The starting design is an 89-residue minibinder that lays its second helix against a pyridoxamine 5'-phosphate oxidase family protein, with a loop and a strand adding contacts. Every structure and binding effect here is a computed estimate, presumably reasonable but never measured.

Target: MDESRTGSPQRRGRRIMMSDAEVDSFLREQKTCRVATVSPNGRPHVGALWFAWDGGSLWLYSITRSRRWSDLRKDPRISVVVDSGESYDELRGVELSGSAVFVGEAPRTGEPCPELAEAERIFPVKNFGIEEMPHDGRHAWIRLTPDSIVSWDFRKL

Starting binder: MDLKEKIKELLKELAEALENDDNDDLIDMLENQVIVYFAELKKKYGEVKGVSLEIIEKEDSFKFILELSSKNKKFRMEFEIPKLSSSSS

Folding the sequences together gives this model.
């Protein structure tokens, strides 16, 4: 068994599991994720979003009127998948689970928020190739600090 | 299709999505793609610092205002896309 596992509750698939450094690198490189939420009546919702990863938390910039926003206000449980690869020998992915936290002004109009400084530095550079975070009065921030990470990298076989 | 044409086509799709107001995930993806293409379109004029997309809903149309800032310069493009409801005959 791989003794390098850190902070992860992943109990199966250890041969193909990413290290912490590999998860960090993968999440910094990938641009989109799939976000799952649950409505008050238990109906699932899944949607694609762009994201930022700061080394410890995943950050989503979401329309505040969205189904996802409404779901998370009632039930903060969230799961996110980031994956890559076309051939089955090269499939890689990370699943992050936990509780969502709304951070800062909602929606964003540009008021300073130190807690958002890292997310607003990373997101526009990574996703748009620009330095300044757009504050459009329609989107706001959700933070996921995962309590569970599961990963796979079939290139390890 | 060049980047300007792609931006215009994306804005037509965005206008239709906004008028129907029924798929926020699609709207998010369209807005992000418009910002990306606009930043790429103007990158040839130097380092791009910021891009914004302002959306103004009018009675018969959506007006899209794209602004890009670079060190000492701002570039602005405006697109007006008619609503589907306003184009019926």
């Amino acid at each position: 068994m791989d003794e390098s596992r850190t902070g992860s509750p992943q109990r199966r698939g250890r041969r193909i599991m990413m290290s912490d450094a590999e998860v960090d690198s993968f999440l910094r490189e990938q641009k989109t994720c799939r976000v799952a939420t649950v409505s008050p009546n238990g109906r699932p919702h899944v949607g694609a979003l762009w994201f930022a990863w700061d080394g410890g938390s995943l950050w989503l910039y979401s329309i505040t009127r969205s189904r996802r926003w409404s779901d998370l206000r009632k039930d903060p449980r969230i799961s996110v998948v980031v994956d890559s690869g076309e051939s089955y020998d090269e499939l890689r992915g990370v699943e992050l689970s936990g509780s969502a936290v709304f951070v800062g002004e909602a929606p964003r109009t540009g008021e300073p928020c130190p807690e958002l400084a890292e997310a607003e530095r990373i997101f526009p550079v990574k996703n748009f190739g620009i330095e300044e975070m757009p504050h459009d009065g329609r989107h706001a921030w959700i933070r996921l600090t995962p309590d569970s990470i599961v990963s796979w990298d079939f290139r390890k076989l | 299709m060049d980047l300007k044409e792609k931006i215009k086509e994306l804005l037509k799709e965005l206008a239709e999505a906004l008028e129907n107001d029924d798929n926020d995930d699609l709207i998010d993806m369209l807005e992000n793609q418009v910002i990306v293409y606009f930043a790429e379109l103007k990158k040839k004029y130097g380092e791009v610092k910021g891009v914004s997309l302002e959306i103004i809903e009018k009675e018969d149309s959506f007006k899209f205002i794209l602004e890009l800032s670079s060190k000492n310069k701002k570039f602005r493009m405006e697109f007006e896309i008619p609503k589907l409801s306003s184009s019926s005959s």

On the binder's helix, Asp25 and Asp28 form salt bridges with target Arg68, while Asn32, Ile35 and Val36 cover the aromatic surface formed by target Trp50 and Phe128. In the loop, binder Lys49 hydrogen-bonds backbone to backbone with target Glu131 and Glu132.

What happens with binder Glu31 to Ile and Val48 to Thr? Glu31 pairs with target Arg138 but lies near the like-charged Asp136; Val48, in the loop, rests on target Ile130. The mutant is predicted to bind more weakly. It cannot be placed reliably, so the lost charge pairing is only a possible cause.

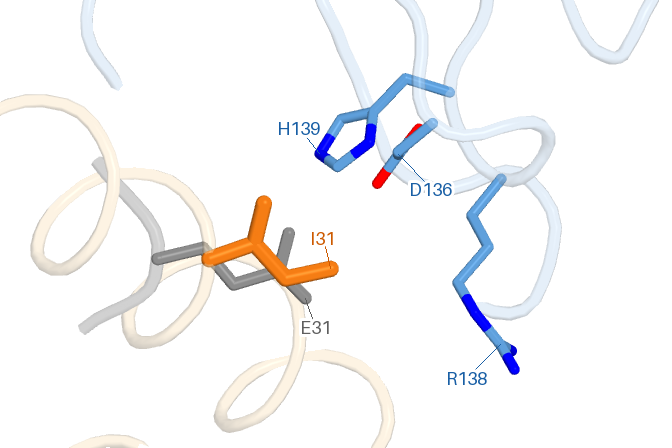
Glu31 to Ile near target Asp136, Arg138 and His139, with the old side chain gray, the new one orange and target residues blue. In every panel, a dashed line is a polar contact in that particular model; some don't hold up in repeat predictions, and the text doesn't count them.

How does the binder fare with Asp25 to Arg, Asp28 to Thr, Glu31 to Asp and Gly50 to Met? The aspartates engage target Arg68, Glu31 engages Arg138, and loop residue Gly50 grazes target Ile130 and Glu132. Predicted binding is far weaker, with no dependable placement. Removing the acids around Arg68 while adding a positive charge may be responsible.

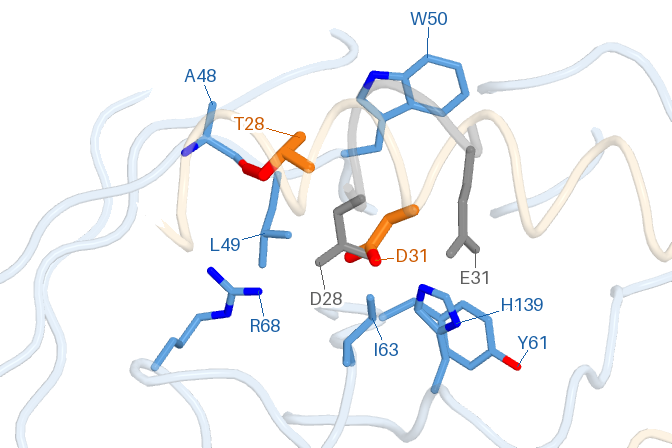
Asp28 to Thr and Glu31 to Asp, with target Leu49, Ile63, Arg68 and His139.

What about binder Ile27 to Glu, where the helix leans on target Ile63? Predicted binding is essentially unchanged, so the start remains the running best. Glutamate keeps that contact and adds a salt bridge to target Arg138, perhaps offset by the cost of partly burying a charge.

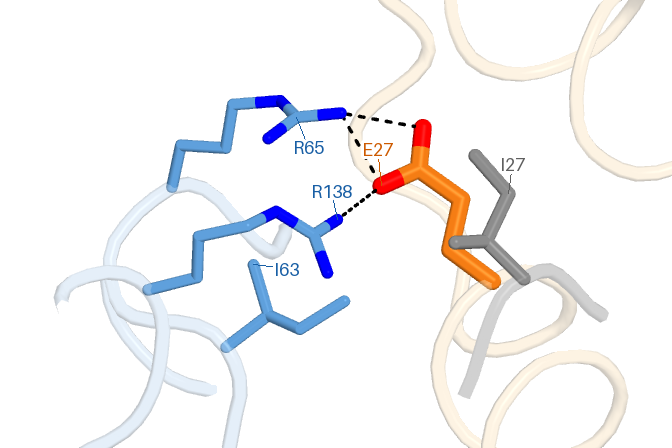
Ile27 to Glu beside target Ile63, Arg65 and Arg138.

What does binder Ile35 to Glu do, at a helix position lying against target Phe128? It is expected to hurt greatly. No convincing complex emerges, probably because a carboxylate is a poor substitute for hydrocarbon against an aromatic ring.

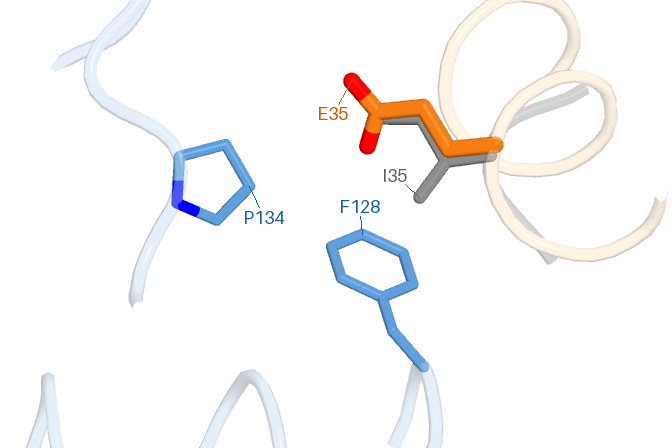
Ile35 to Glu, overlaid on the earlier design's pose, with target Phe128 and Pro134.

What follows from binder Asp25 to Arg, Glu31 to Ser, Ile35 to Tyr and Gly50 to His? On the target, Asp25 meets His45, Gly47 and Arg68, Glu31 meets Arg138, Ile35 meets Phe128, and Gly50 skims Ile130 and Glu132. This mutant is predicted to bind far more weakly, and its position is uncertain. Repulsion between the new arginine and Arg68 is plausible, but any of the replacements could contribute.

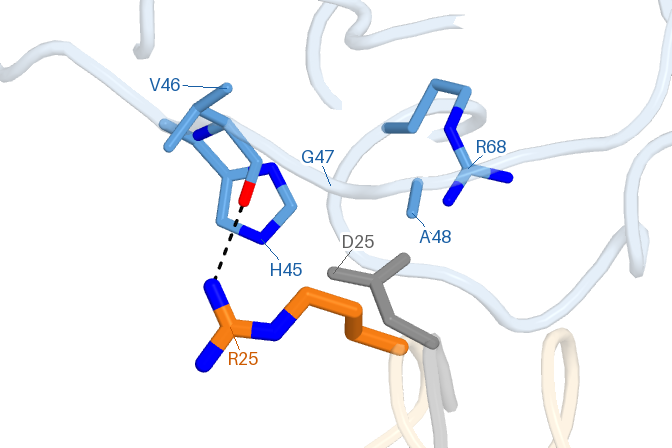
Asp25 to Arg near target His45, Gly47 and Arg68.

How about binder Gln33 to Glu and Leu68 to Glu? Gln33, on the helix, brushes target Trp50, while Leu68, on the second strand, has no lasting target contact. Predicted binding is far stronger, and this becomes the running best. Neither glutamate adds a contact, but binder Lys43 now hydrogen-bonds to the backbone of target Gly129, and the backbone of binder Leu53 to target Arg138. The effect may be indirect, and neither replacement can be credited alone.

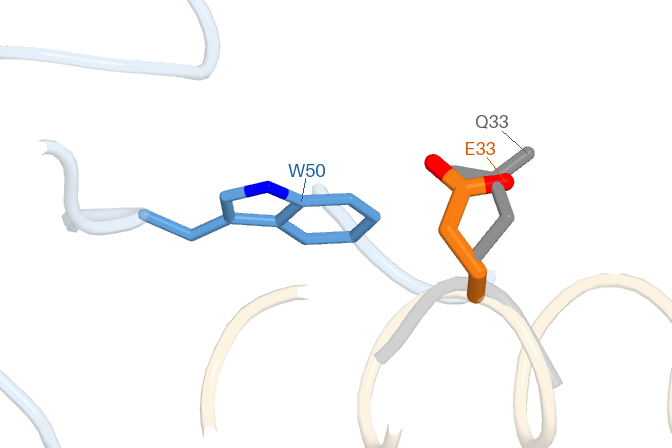
Gln33 to Glu beside target Trp50.

What if both binder partners of target Arg68 are lengthened, Asp25 to Glu and Asp28 to Glu? The pair is expected to hurt badly against the new running best, and leaves the binder without a trustworthy placement. Charge is preserved, which suggests that size matters at one or both positions.

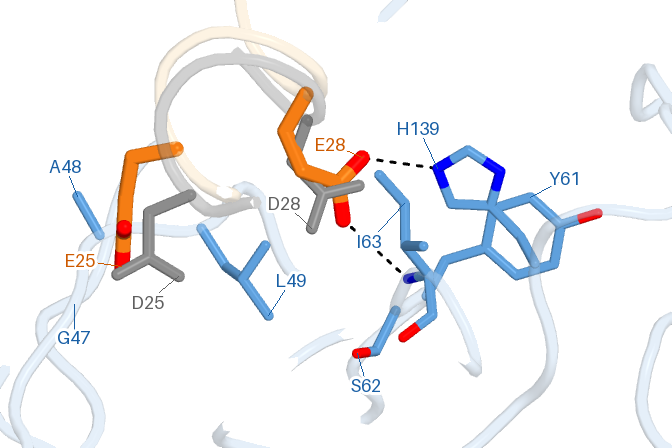
Asp25 to Glu and Asp28 to Glu, with target Gly47, Leu49, Ile63 and His139.

What comes of binder Glu31 to His, at the helix position near target Asp136 and Arg138? Predicted binding is weaker. Histidine hydrogen-bonds to Asp136 and rests against target His139, but gives up the Arg138 salt bridge. Links from binder Asp21 to target Arg65 and from binder Leu53 to Arg138 also vanish, and the losses apparently outweigh the gains.

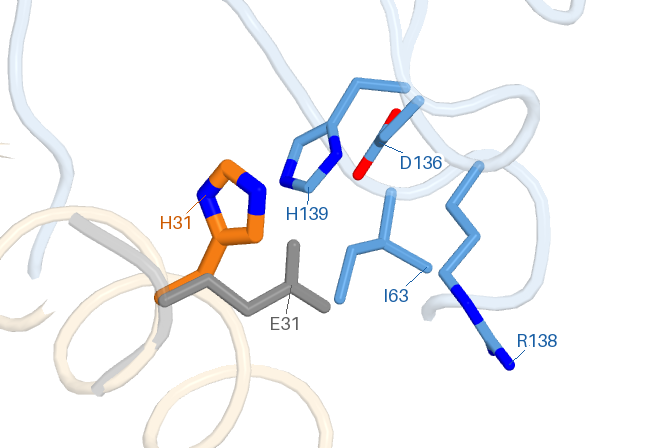
Glu31 to His among target Asp136, Arg138 and His139.

How does binder Ile27 to Glu, against target Ile63, behave in the current running best? This time the mutant is predicted to bind more weakly. It again keeps Ile63 and reaches target Arg138, but the links made by binder Asp21 and Leu53 are lost. A new salt bridge may come at the expense of contacts elsewhere.

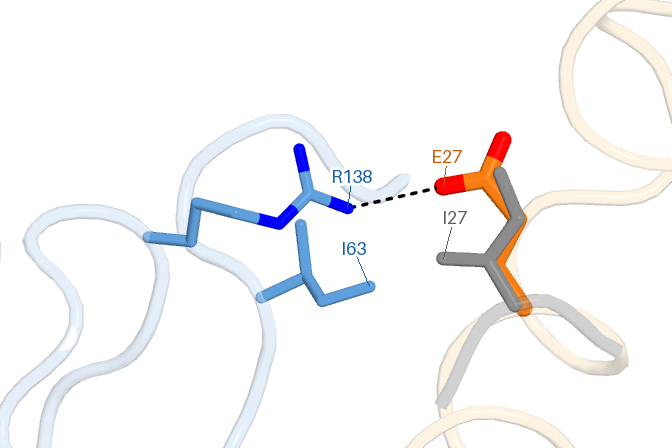
Ile27 to Glu with target Ile63 and Arg138.

And binder Asp28 to Glu alone? Besides pairing with target Arg68, the aspartate touches Leu49 and Ile63 and hydrogen-bonds to His139. Predicted binding stays about level, and the replacement is not kept. Glutamate holds those contacts and bonds to the Ile63 backbone, while binder Asp21 loses its salt bridge. This tolerance points to position 25, or the combination, as the trouble when both aspartates are lengthened.

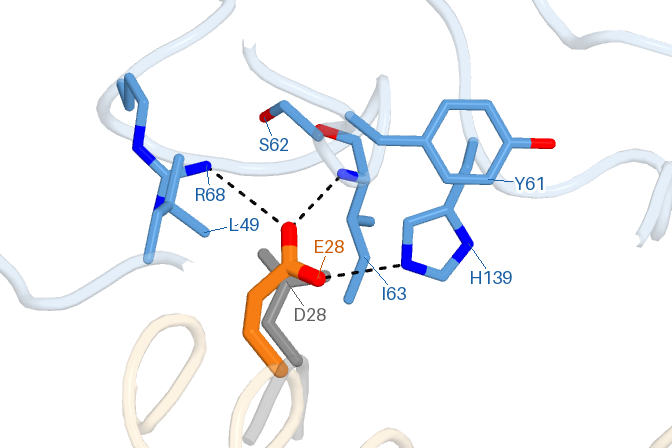
Asp28 to Glu among target Leu49, Ile63, Arg68 and His139.

What if binder Asp28 to Glu comes with Val48 to Thr, Ser69 to Thr and Phe75 to Gly? In the loops, Val48 sits on target Ile130 and Ser69 just reaches target Glu132; Phe75, on the third strand, has no consistent target contact. The mutant is predicted to bind more tightly, and all four replacements enter the running best. Glu28 adds contact with target Ser62 and the Ile63 backbone, and Thr69 hydrogen-bonds to Glu132. Together these may outweigh a looser touch on Ile130 and contacts lost by binder Asp21, Met29 and Leu53.

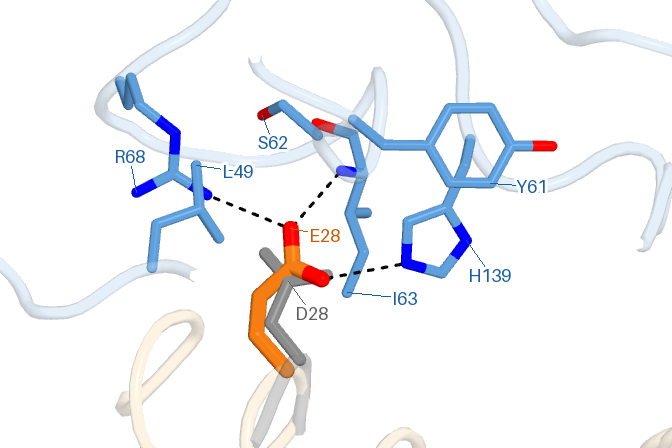
Asp28 to Glu with target Ser62, Ile63, Arg68 and His139.

What is the effect of returning binder Glu28 to Asp, beside target Arg68, along with Ser70 to Lys at a loop position with no regular target partner? Predicted binding is weaker. Lys70 touches target Glu132, but Asp28 retains only target Ile63 and His139, and binder Asp24 and Asp25 also lose contacts. The longer acid may suit this version of the binder, though the lysine's share is unknown.

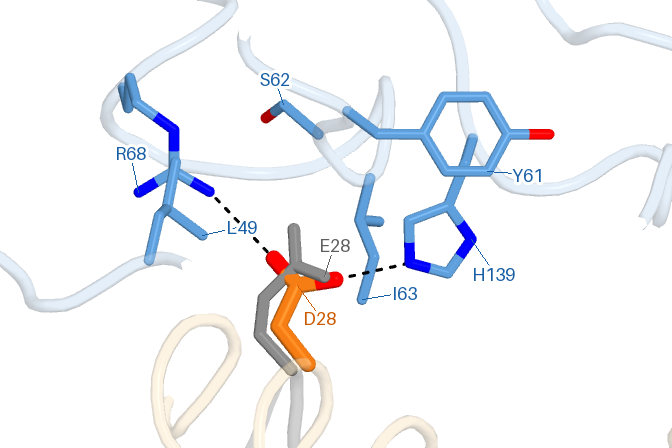
Glu28 to Asp near target Leu49, Ile63, Arg68 and His139.

How do the helix replacements Glu28 to Gln, Glu33 to Leu, Ile35 to Val and Ala39 to Ser fare? Binder Glu28 pairs with target Arg68 and Ile35 covers Phe128; Glu33 lightly touches target Trp50, as Ala39 does Phe128 and Ile130. The set is expected to hurt severely, and yields no reliable arrangement. Neutralizing the acid and trimming the hydrophobic contact are both possible causes.

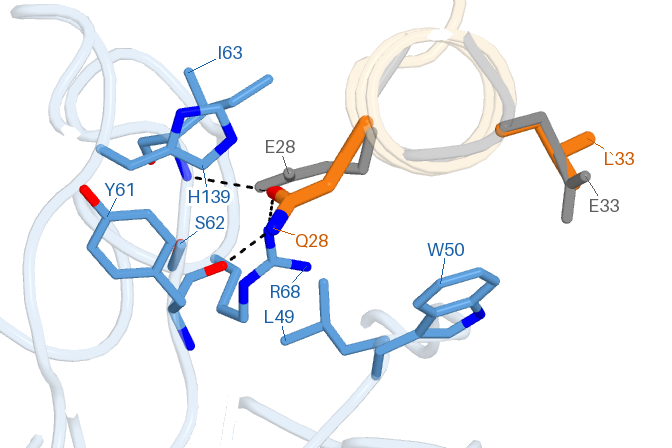
Glu28 to Gln and Glu33 to Leu, with target Trp50, Ile63, Arg68 and His139.

What about binder Met29 to Ser and Ile35 to Thr? On the helix, Met29 grazes target Ala48 and Ile35 lies on target Phe128. Predicted binding is much weaker, and the binder's placement is unclear. Small polar side chains probably cover this nonpolar surface poorly.

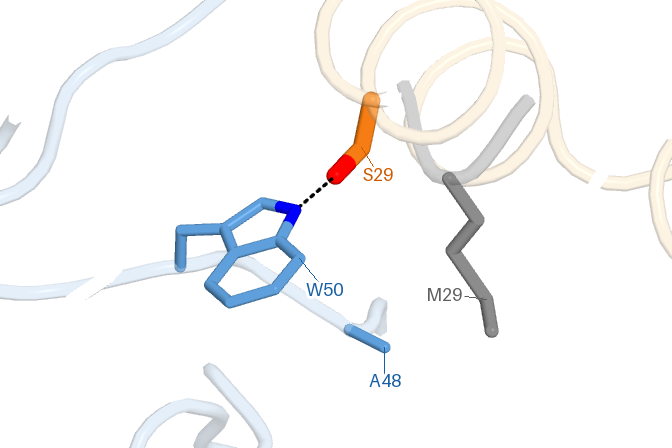
Met29 to Ser beside target Ala48 and Trp50.

What does binder Leu53 to Lys do, where the first strand makes glancing contact with target Asp136? It is expected to help, and joins the running best. Lysine forms a salt bridge with Asp136, while binder Met29 settles against target Ala48 and Leu49, and binder Glu31 against Arg138. A positive charge likely suits this spot, where Asp136 and Glu31 lie close together.

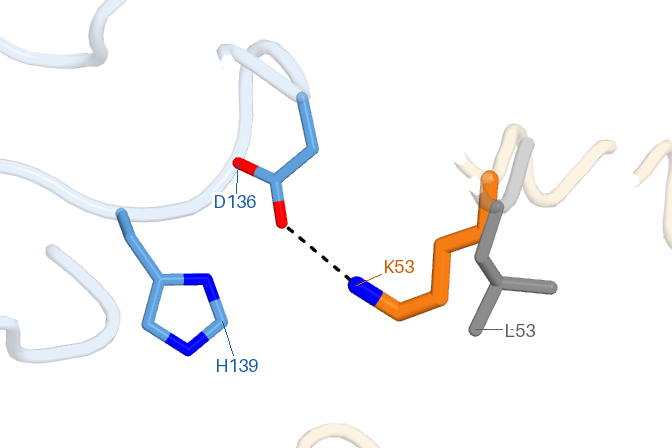
Leu53 to Lys with target Asp136 and His139.

That mutant is the best overall, predicted to bind far more tightly than the start, with a confidently modelled interface. It carries Asp28 to Glu, Gln33 to Glu, Val48 to Thr, Leu53 to Lys, Leu68 to Glu, Ser69 to Thr and Phe75 to Gly.

Final binder: MDLKEKIKELLKELAEALENDDNDDLIEMLENEVIVYFAELKKKYGETKGVSKEIIEKEDSFKFILEETSKNKKGRMEFEIPKLSSSSS

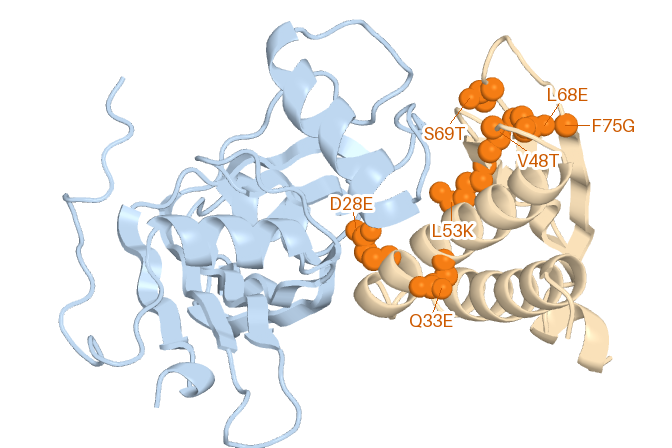
The final complex, with the target pale blue, the binder pale orange and side chains that differ from the start as orange spheres.

For this target, the predictions favor a helix presenting acids to target Arg68: aspartate at binder position 25 and, in the final setting, glutamate at 28. They favor hydrophobic Ile27 against target Ile63 and Ile35 against Phe128, with binder Met29, Asn32 and Val36 covering target Trp50. Around target Arg138 and Asp136 they prefer complementary charges, supplied by binder Glu31 and Lys53. Binder Glu33 and Glu68 are favored as a pair, though their own contacts do not explain why. The clearest thing to avoid is an acid at position 35. Mutants that alter Asp25 or Glu31, neutralize position 28 or shrink Ile35 are also predicted to bind more weakly, though most carry other replacements too.